A nanobody against an aromatic ring-opening dioxygenase

The starting design is a nanobody that sets all three binding loops, CDR1 to CDR3, against an aromatic ring-opening dioxygenase from the Terrabacteria group. Every structure and outcome here is a computed prediction, untested by experiment.

Target: MTISFNHTIVAAKNKQESASFFTTLFGLPDAVPAGHFLAVALENGVSLDFAEPPIEFQPQHYAFLVGEDDFDRIYGLIVEWGLDHWADPRQTLPGTINTNDGGRGVYFLDPSGHYLEIITRPYGSGR

Starting nanobody: EVQLVESGGGLVQPGGSLRLSCAASGFIFSVNSMSWVRQAPGKGLEWVADISGDERYIYYVDSVKGRFTISRDNAKKSLYLQMNSLRAEDTAVYYCARTLRLRGGRREFLHRGQGTLVTVSS

In silico complex, binder last:
């Protein structure tokens, strides 16, 4: 028996804008309408279901493990698009990446204020 | 296509006020830092102020601190500069700029509008 993370709701101020931001930045297939959600499928089968809740929501943190070539492509877009980004979660090292755990990582924001992160190695993996 | 369109410039007497606006399109406004930069007659570009996409980080050049206020409305994709207590040396073309923030307080301006003229004269 296996327990697998299957999907989560991602709150959005504008779900089409947020879903398009994710799919364009990560190079994923276009979002698919699913009732009131816009569903973005990750390559491992997990779905991000973008919704526009009727009330104010708190920023959440979403981190994505990506391959080295994917990191290069995504970071290239982050720089090209001029996205505010940081090497650290406290936002003290702007305009750069980190090399934690022998990989690479970077923090940035989505259009709804969620804290996003891409990493090439899991936390604590060393090398 | 990225577009930045400034407005609100004009002729004003010393001590007066103006509010500049910039309408942005062609990119996701809320995830970019934005700046006002200006060019006085016969001078180079001078950075005036910037504001981060989430509005948490706001900086001004010393000569305008306490007189100018930068702000943004991410829902309307608009950038603003409230200019109070204007002086003759504030006379310039003011440009709205899409900005990449770098370490050490450095900035790279990725896109710039056509500008709006502010003249401060008696």
């Amino acid at each position: 028996m296996t327990i697998s993370f299957n999907h989560t709701i991602v709150a959005a101020k504008n779900k089409q804008e947020s879903a398009s931001f994710f799919t364009t930045l990560f190079g994923l297939p276009d979002a698919v309408p699913a009732g009131h959600f816009l569903a973005v499928a990750l390559e491992n089968g997990v779905s991000l279901d973008f919704a526009e809740p009727p009330i104010e929501f708190q920023p959440q943190h979403y981190a994505f493990l990506v391959g080295e070539d994917d990191f290069d492509r995504i970071y290239g877009l982050i720089v090209e698009w001029g996205l505010d980004h940081w090497a650290d979660p406290r936002q003290t090292l702007p305009g750069t990446i980190n090399t934690n755990d022998g990989g690479r990582g970077v923090y940035f924001l989505d259009p709804s204020g969620h804290y996003l992160e891409i990493i090439t190695r899991p936390y604590g993996s060393g090398r | 296509e990225v577009q930045l369109v400034e407005s609100g410039g004009g002729l004003v007497q010393p001590g007066g006020s103006l509010r500049l606006s910039c309408a942005a399109s062609g990119f996701i406004f809320s995830v970019n830092s934005m700046s006002w930069v200006r060019q006085a007659p016969g001078k180079g570009l001078e950075w005036v102020a910037d504001i981060s996409g989430d509005e948490r980080y706001i900086y001004y050049v010393d000569s305008v601190k306490g007189r100018f206020t930068i702000s943004r409305d991410n829902a309307k994709k608009s950038l603003y500069l409230q200019m109070n207590s204007l002086r003759a040396e504030d006379t310039a073309v003011y440009y709205c700029a899409r900005t990449l923030r770098l370490r050490g307080g450095r900035r790279e301006f990725l896109h710039r509008g056509q500008g709006t003229l502010v003249t401060v004269s008696s």

Numbering is sequential along each chain and follows no antibody scheme. In CDR1, Ile28 and Val31 rest against the target's Phe21 and Pro111, while Ser33 and the Val31 backbone hydrogen-bond to target Asp84. CDR2 reaches the target's Asp84, Gln91 and Leu109, and CDR3 meets its Trp81 and Gly82. Each step mutates the working design, the best nanobody so far, and is judged against it.

The first step puts phenylalanine in place of Ile28, glycine in place of Glu55 and methionine in place of Leu100. The variant is predicted to be a greatly improved binder. Phe28 keeps target Phe21 and trades Glu17 and Pro111 for Ser20 and Trp81, plausibly profiting from aromatic neighbours. Met100 lies against target Gly82 as leucine did, and position 55 has no steady contact in either form. CDR3 gains contacts with the target's Asp84 and Pro94, although binder Val31 and Gly53 lose their bonds to Asp84. All three mutations are kept and share the credit.

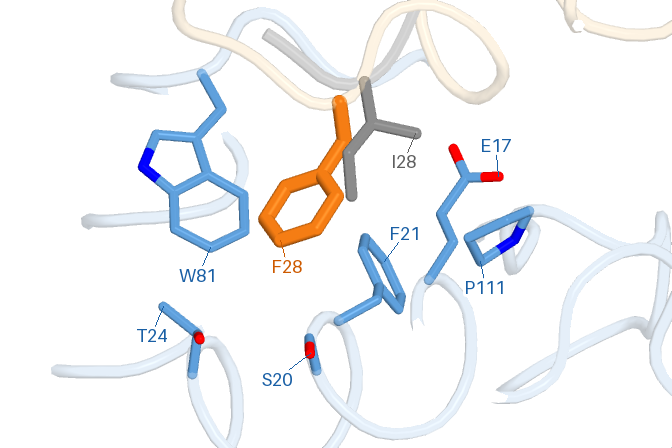
Phenylalanine (orange) in place of Ile28 (gray), with target residues including Phe21 and Trp81 in blue. Only one of the repeated predictions is pictured each time, with dashes for its possible hydrogen bonds; the text follows the consensus of the predictions, so the two can differ.

The next step puts threonine in place of Ile58 in CDR2 and lysine in place of Glu108 in CDR3. Predicted binding improves. Neither position touches the target steadily, before or after. Binder Met100 gains packing with target Leu83 and binder Arg56 loses a hydrogen bond to target Tyr115, which leaves the gain without a clear explanation. Both mutations are carried forward.

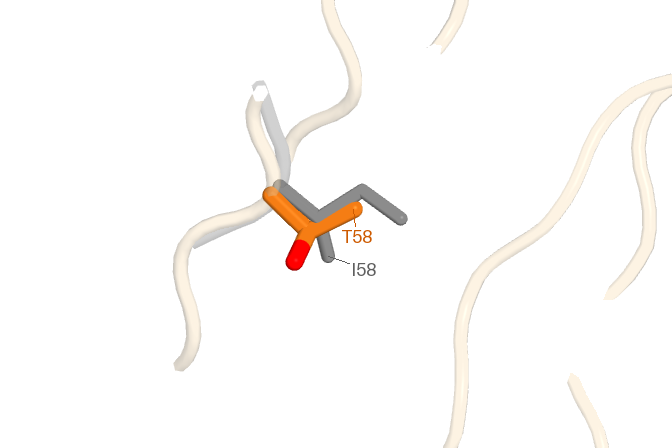
Threonine in place of Ile58, with no target residue near enough to draw.

With alanine in place of Ser33 and glycine in place of Arg103, the modelled interaction suffers badly. Alanine lacks the hydroxyl that bonded to target Asp84, and glycine only grazes target Pro94, where arginine packed. Glycine may also loosen CDR3, but the two effects cannot be separated. The working design stands.

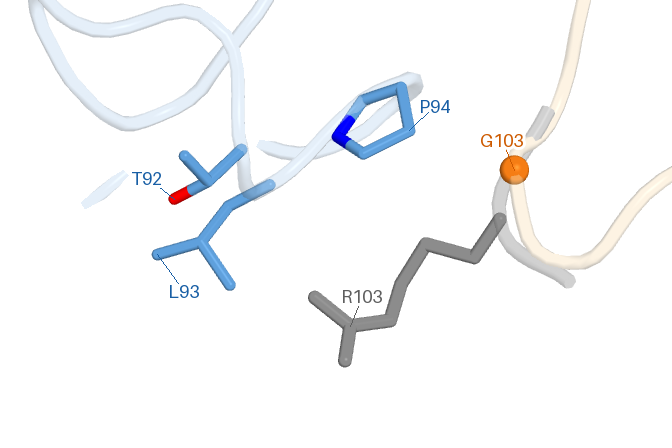
Glycine in place of Arg103, near target Thr92, Leu93 and Pro94.

The variant with alanine in place of Phe28 and histidine in place of Arg101 is predicted to be a severely compromised binder. No reliable placement emerges, so only the old contacts offer clues. Alanine is probably too small to span the target's Phe21 and Trp81, and a mostly neutral histidine is a poor substitute in Arg101's salt bridge with target Asp84. Neither mutation is kept.

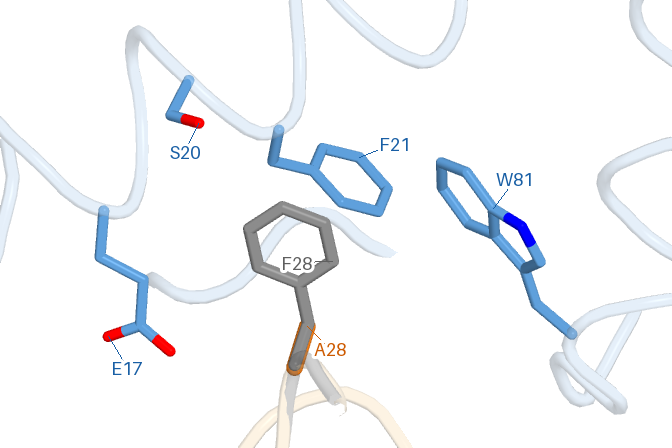
Alanine in place of Phe28, laid onto the earlier pose beside target Phe21 and Trp81.

With leucine in place of Arg98 and tyrosine in place of Arg101, both in CDR3, binding is expected to deteriorate. Leu98 only brushes target Trp81, where arginine packed and bonded to the backbone. Tyr101 keeps a backbone hydrogen bond to target Asp84 but gives up the packing and salt bridge, a likely cost of removing the charge. The pair is set aside.

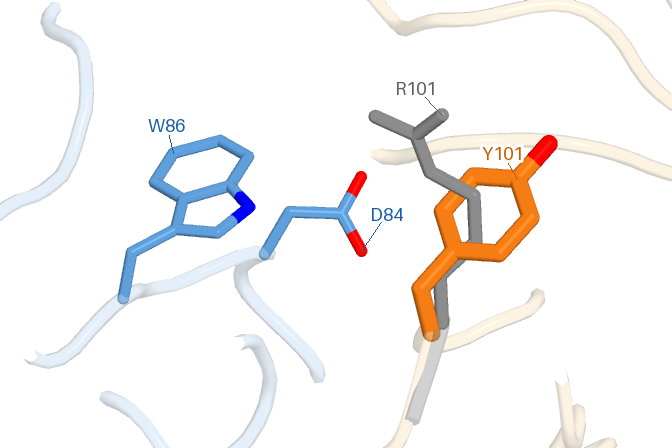
Tyrosine in place of Arg101, near target Asp84 and Trp86.

Next come tryptophan in place of Phe28 and alanine in place of Ser33. The computed interaction benefits. The larger ring holds the target's Phe21 and Trp81 while recovering Glu17 and Pro111. Ala33 packs against target Asp84, and binder Val31 and Gly53 regain their backbone bonds to it, though CDR3 sheds some contacts. The serine hydroxyl thus appears dispensable here, perhaps because CDR1 settles differently with tryptophan. Both mutations join the working design.

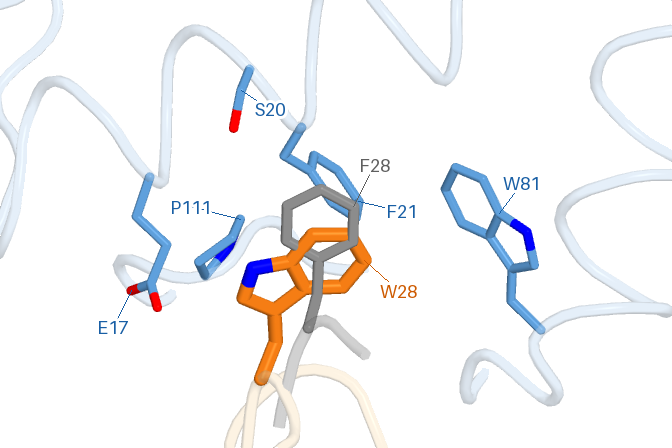
Tryptophan in place of Phe28, among target Glu17, Phe21, Trp81 and Pro111.

Restoring phenylalanine in place of Trp28 and isoleucine in place of Thr58 gives a predicted binder that is much weaker. The smaller ring releases the target's Glu17 and Pro111, and binder Val31 and Gly53 again lose their bonds to target Asp84. Since position 58 still makes no steady contact, the ring is the likelier cause, though an indirect role for threonine remains possible. Trp28 and Thr58 stay.

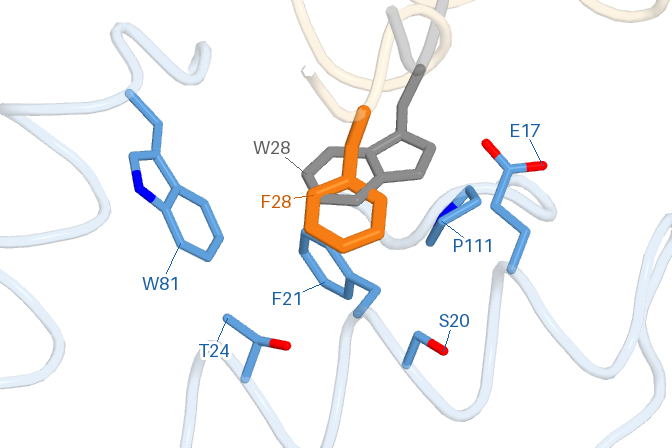
Phenylalanine in place of Trp28, near target Ser20, Phe21 and Trp81.

With leucine in place of Ala33 and threonine in place of Ser52, predicted binding deteriorates sharply. Leu33 still lies against target Asp84, while Thr52 in CDR2 loses serine's faint contacts. The bonds from binder Val31 and Gly53 to Asp84 disappear, suggesting that added bulk holds the loops away. The variant is dropped.

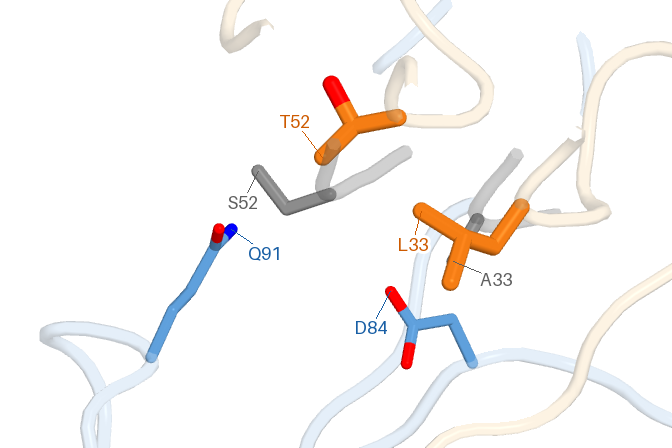
Leucine in place of Ala33 and threonine in place of Ser52, near target Asp84 and Gln91.

A step within CDR3 puts glycine in place of Met100, tyrosine in place of Leu102 and lysine in place of Arg103. The modelled interaction suffers. Tyr102 gains packing and a hydrogen bond at target Val79, and Lys103 moves a backbone bond from target Pro94 to Gly95. Glycine, however, surrenders methionine's packing across the target's Val79, Gly82 and His85, which may outweigh those gains. None of these is kept.

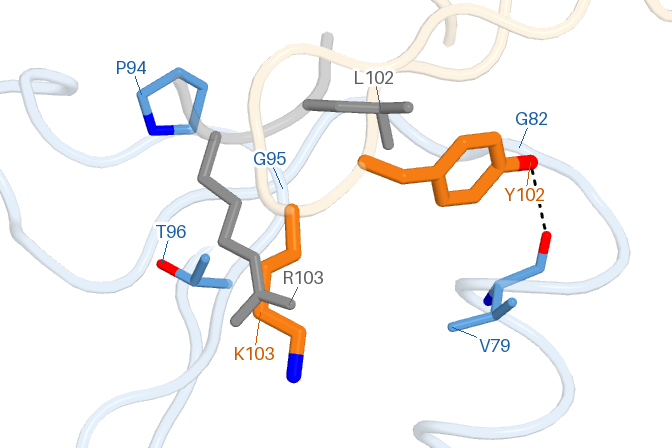
Tyrosine in place of Leu102 and lysine in place of Arg103, near target Val79, Pro94, Gly95 and Thr96.

The variant with methionine in place of Ser52 and aspartate in place of the nanobody's Leu110 is predicted to be a far poorer binder. Met52 scarcely meets target Asp84. The new aspartate loses leucine's packing against target Gly82 and sits near target Glu80, where like charges may repel. The nanobody shifts on the target, and the variant is discarded.

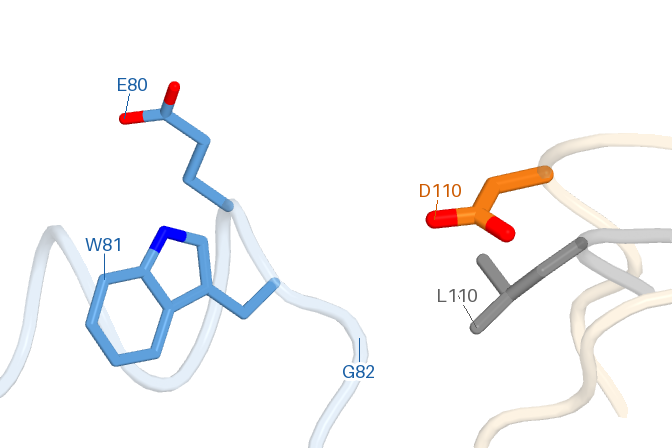
Aspartate in place of Leu110, near target Glu80, Trp81 and Gly82.

With aspartate in place of Asn32 and tyrosine in place of Arg103, binding is expected to fall steeply, and the variant cannot be placed with confidence. Asn32 bonded to the backbone of target Gly82, possibly as a donor, a role aspartate cannot fill. Arg103 held target Pro94 through its backbone, so tyrosine's part is unclear. The working design is unchanged.

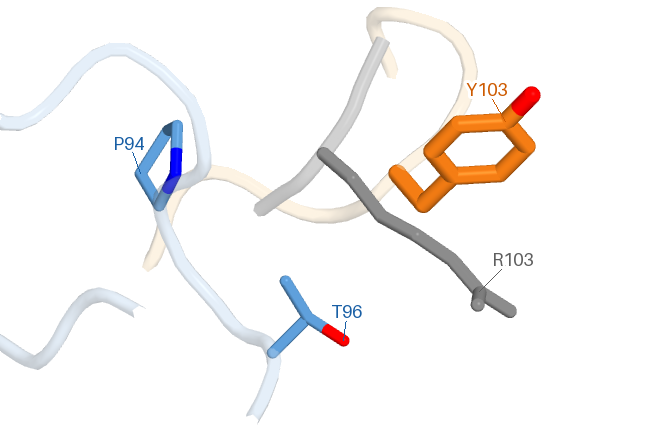
Tyrosine in place of Arg103, laid onto the earlier pose near target Pro94 and Thr96.

Another step puts glutamine in place of Arg56, aspartate in place of Leu102 and tyrosine in place of Arg103. The computed interaction suffers greatly, leaving no dependable pose. Arg56 had bonded to target Tyr115, and Leu102 lightly touched target Pro94 and Gly95. Making the loops more negative may be unfavourable near target Asp84, but the cause is unresolved. The mutations are dropped.

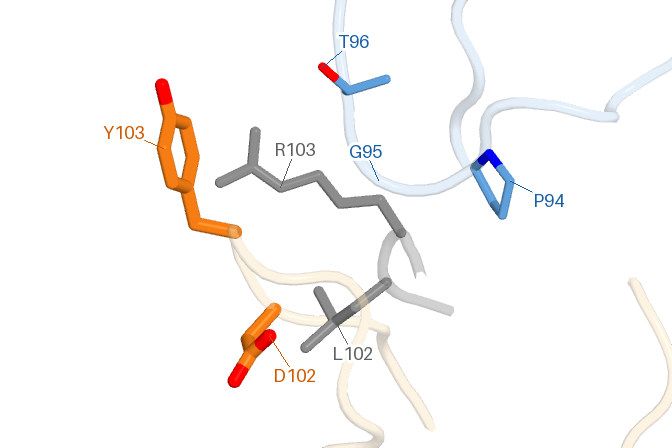
Tyrosine in place of Arg103 and aspartate in place of Leu102, laid onto the earlier pose near target Pro94, Gly95 and Thr96.

The variant with tryptophan in place of Tyr57 and histidine in place of Arg101 is modelled as a compromised binder. In CDR2, Trp57 exchanges the target's Arg90 and Gln91 for Leu109. His101 hydrogen-bonds to target Asp84 but lacks arginine's salt bridge and its reach to Gln91 and Pro94. The pose moves, perhaps because these anchors are gone, and neither mutation is adopted.

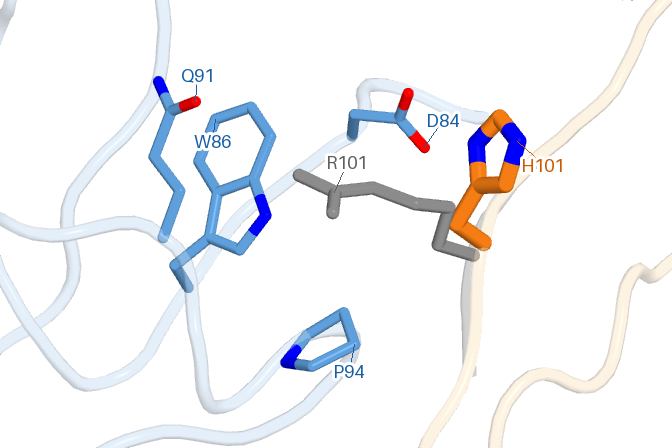
Histidine in place of Arg101, near target Asp84, Trp86, Gln91 and Pro94.

With phenylalanine in place of Trp28 and isoleucine in place of Met100, predicted binding deteriorates greatly, and no trustworthy pose results. Phenylalanine earlier fell short of target Pro111, and branched isoleucine may follow the surface around target Gly82 less readily than flexible methionine. The working design holds.

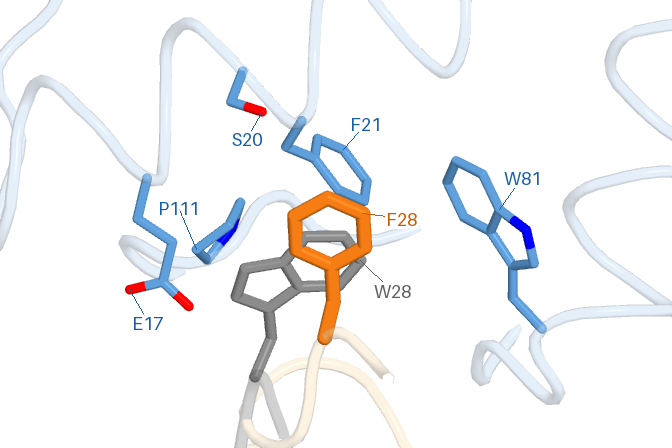
Phenylalanine in place of Trp28, with target Glu17, Phe21, Trp81 and Pro111.

With tyrosine in place of Trp28, lysine in place of Ala33 and leucine in place of Tyr57, the interaction is predicted to suffer heavily. The placement is uncertain. Tyrosine offers a smaller ring, lysine may crowd target Asp84 despite its complementary charge, and leucine has no hydroxyl to offer the backbone of target Arg90. This variant is also set aside.

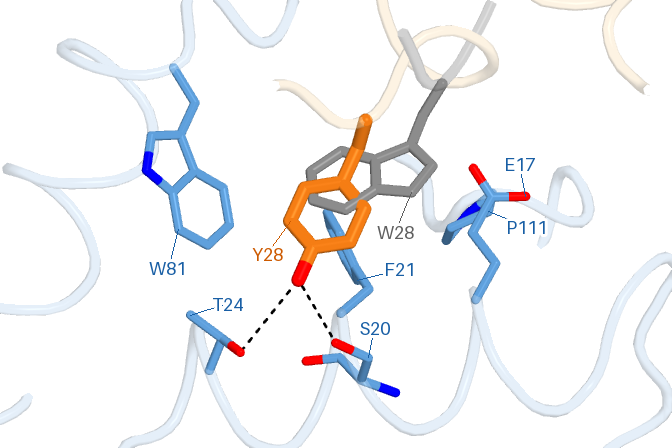
Tyrosine in place of Trp28, with target Glu17, Phe21, Trp81 and Pro111.

The best design overall comes from the sixth step. It carries Trp28, Ala33, Gly55, Thr58, Met100 and Lys108, has a confidently modelled interface, and is predicted to bind far better than the start.

Final nanobody: EVQLVESGGGLVQPGGSLRLSCAASGFWFSVNAMSWVRQAPGKGLEWVADISGDGRYTYYVDSVKGRFTISRDNAKKSLYLQMNSLRAEDTAVYYCARTMRLRGGRRKFLHRGQGTLVTVSS

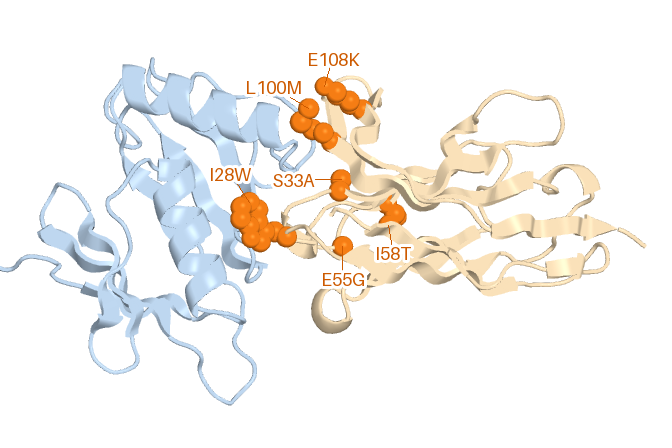
The final complex, with the target pale blue, the nanobody pale orange and side chains that differ from the start as orange spheres.

Because the mutations came in groups, the preferences at single positions are inferences. The predictions favour a large aromatic at binder position 28, ideally tryptophan, spanning the target's Glu17, Phe21, Trp81 and Pro111. Around target Asp84, they favour small binder residues at 33 and 52, backbone bonds from Val31 and Gly53, and a salt bridge from Arg101. Target Gly82 suits the binder's Asn32 amide and the nonpolar Met100 and Leu110, while binder Tyr57 and Arg103 hold the target loop from Arg90 to Pro94. The predictions argue against shrinking positions 28 or 100, crowding target Asp84, replacing the binder's interface arginines, and putting acidic side chains beside target Gly82.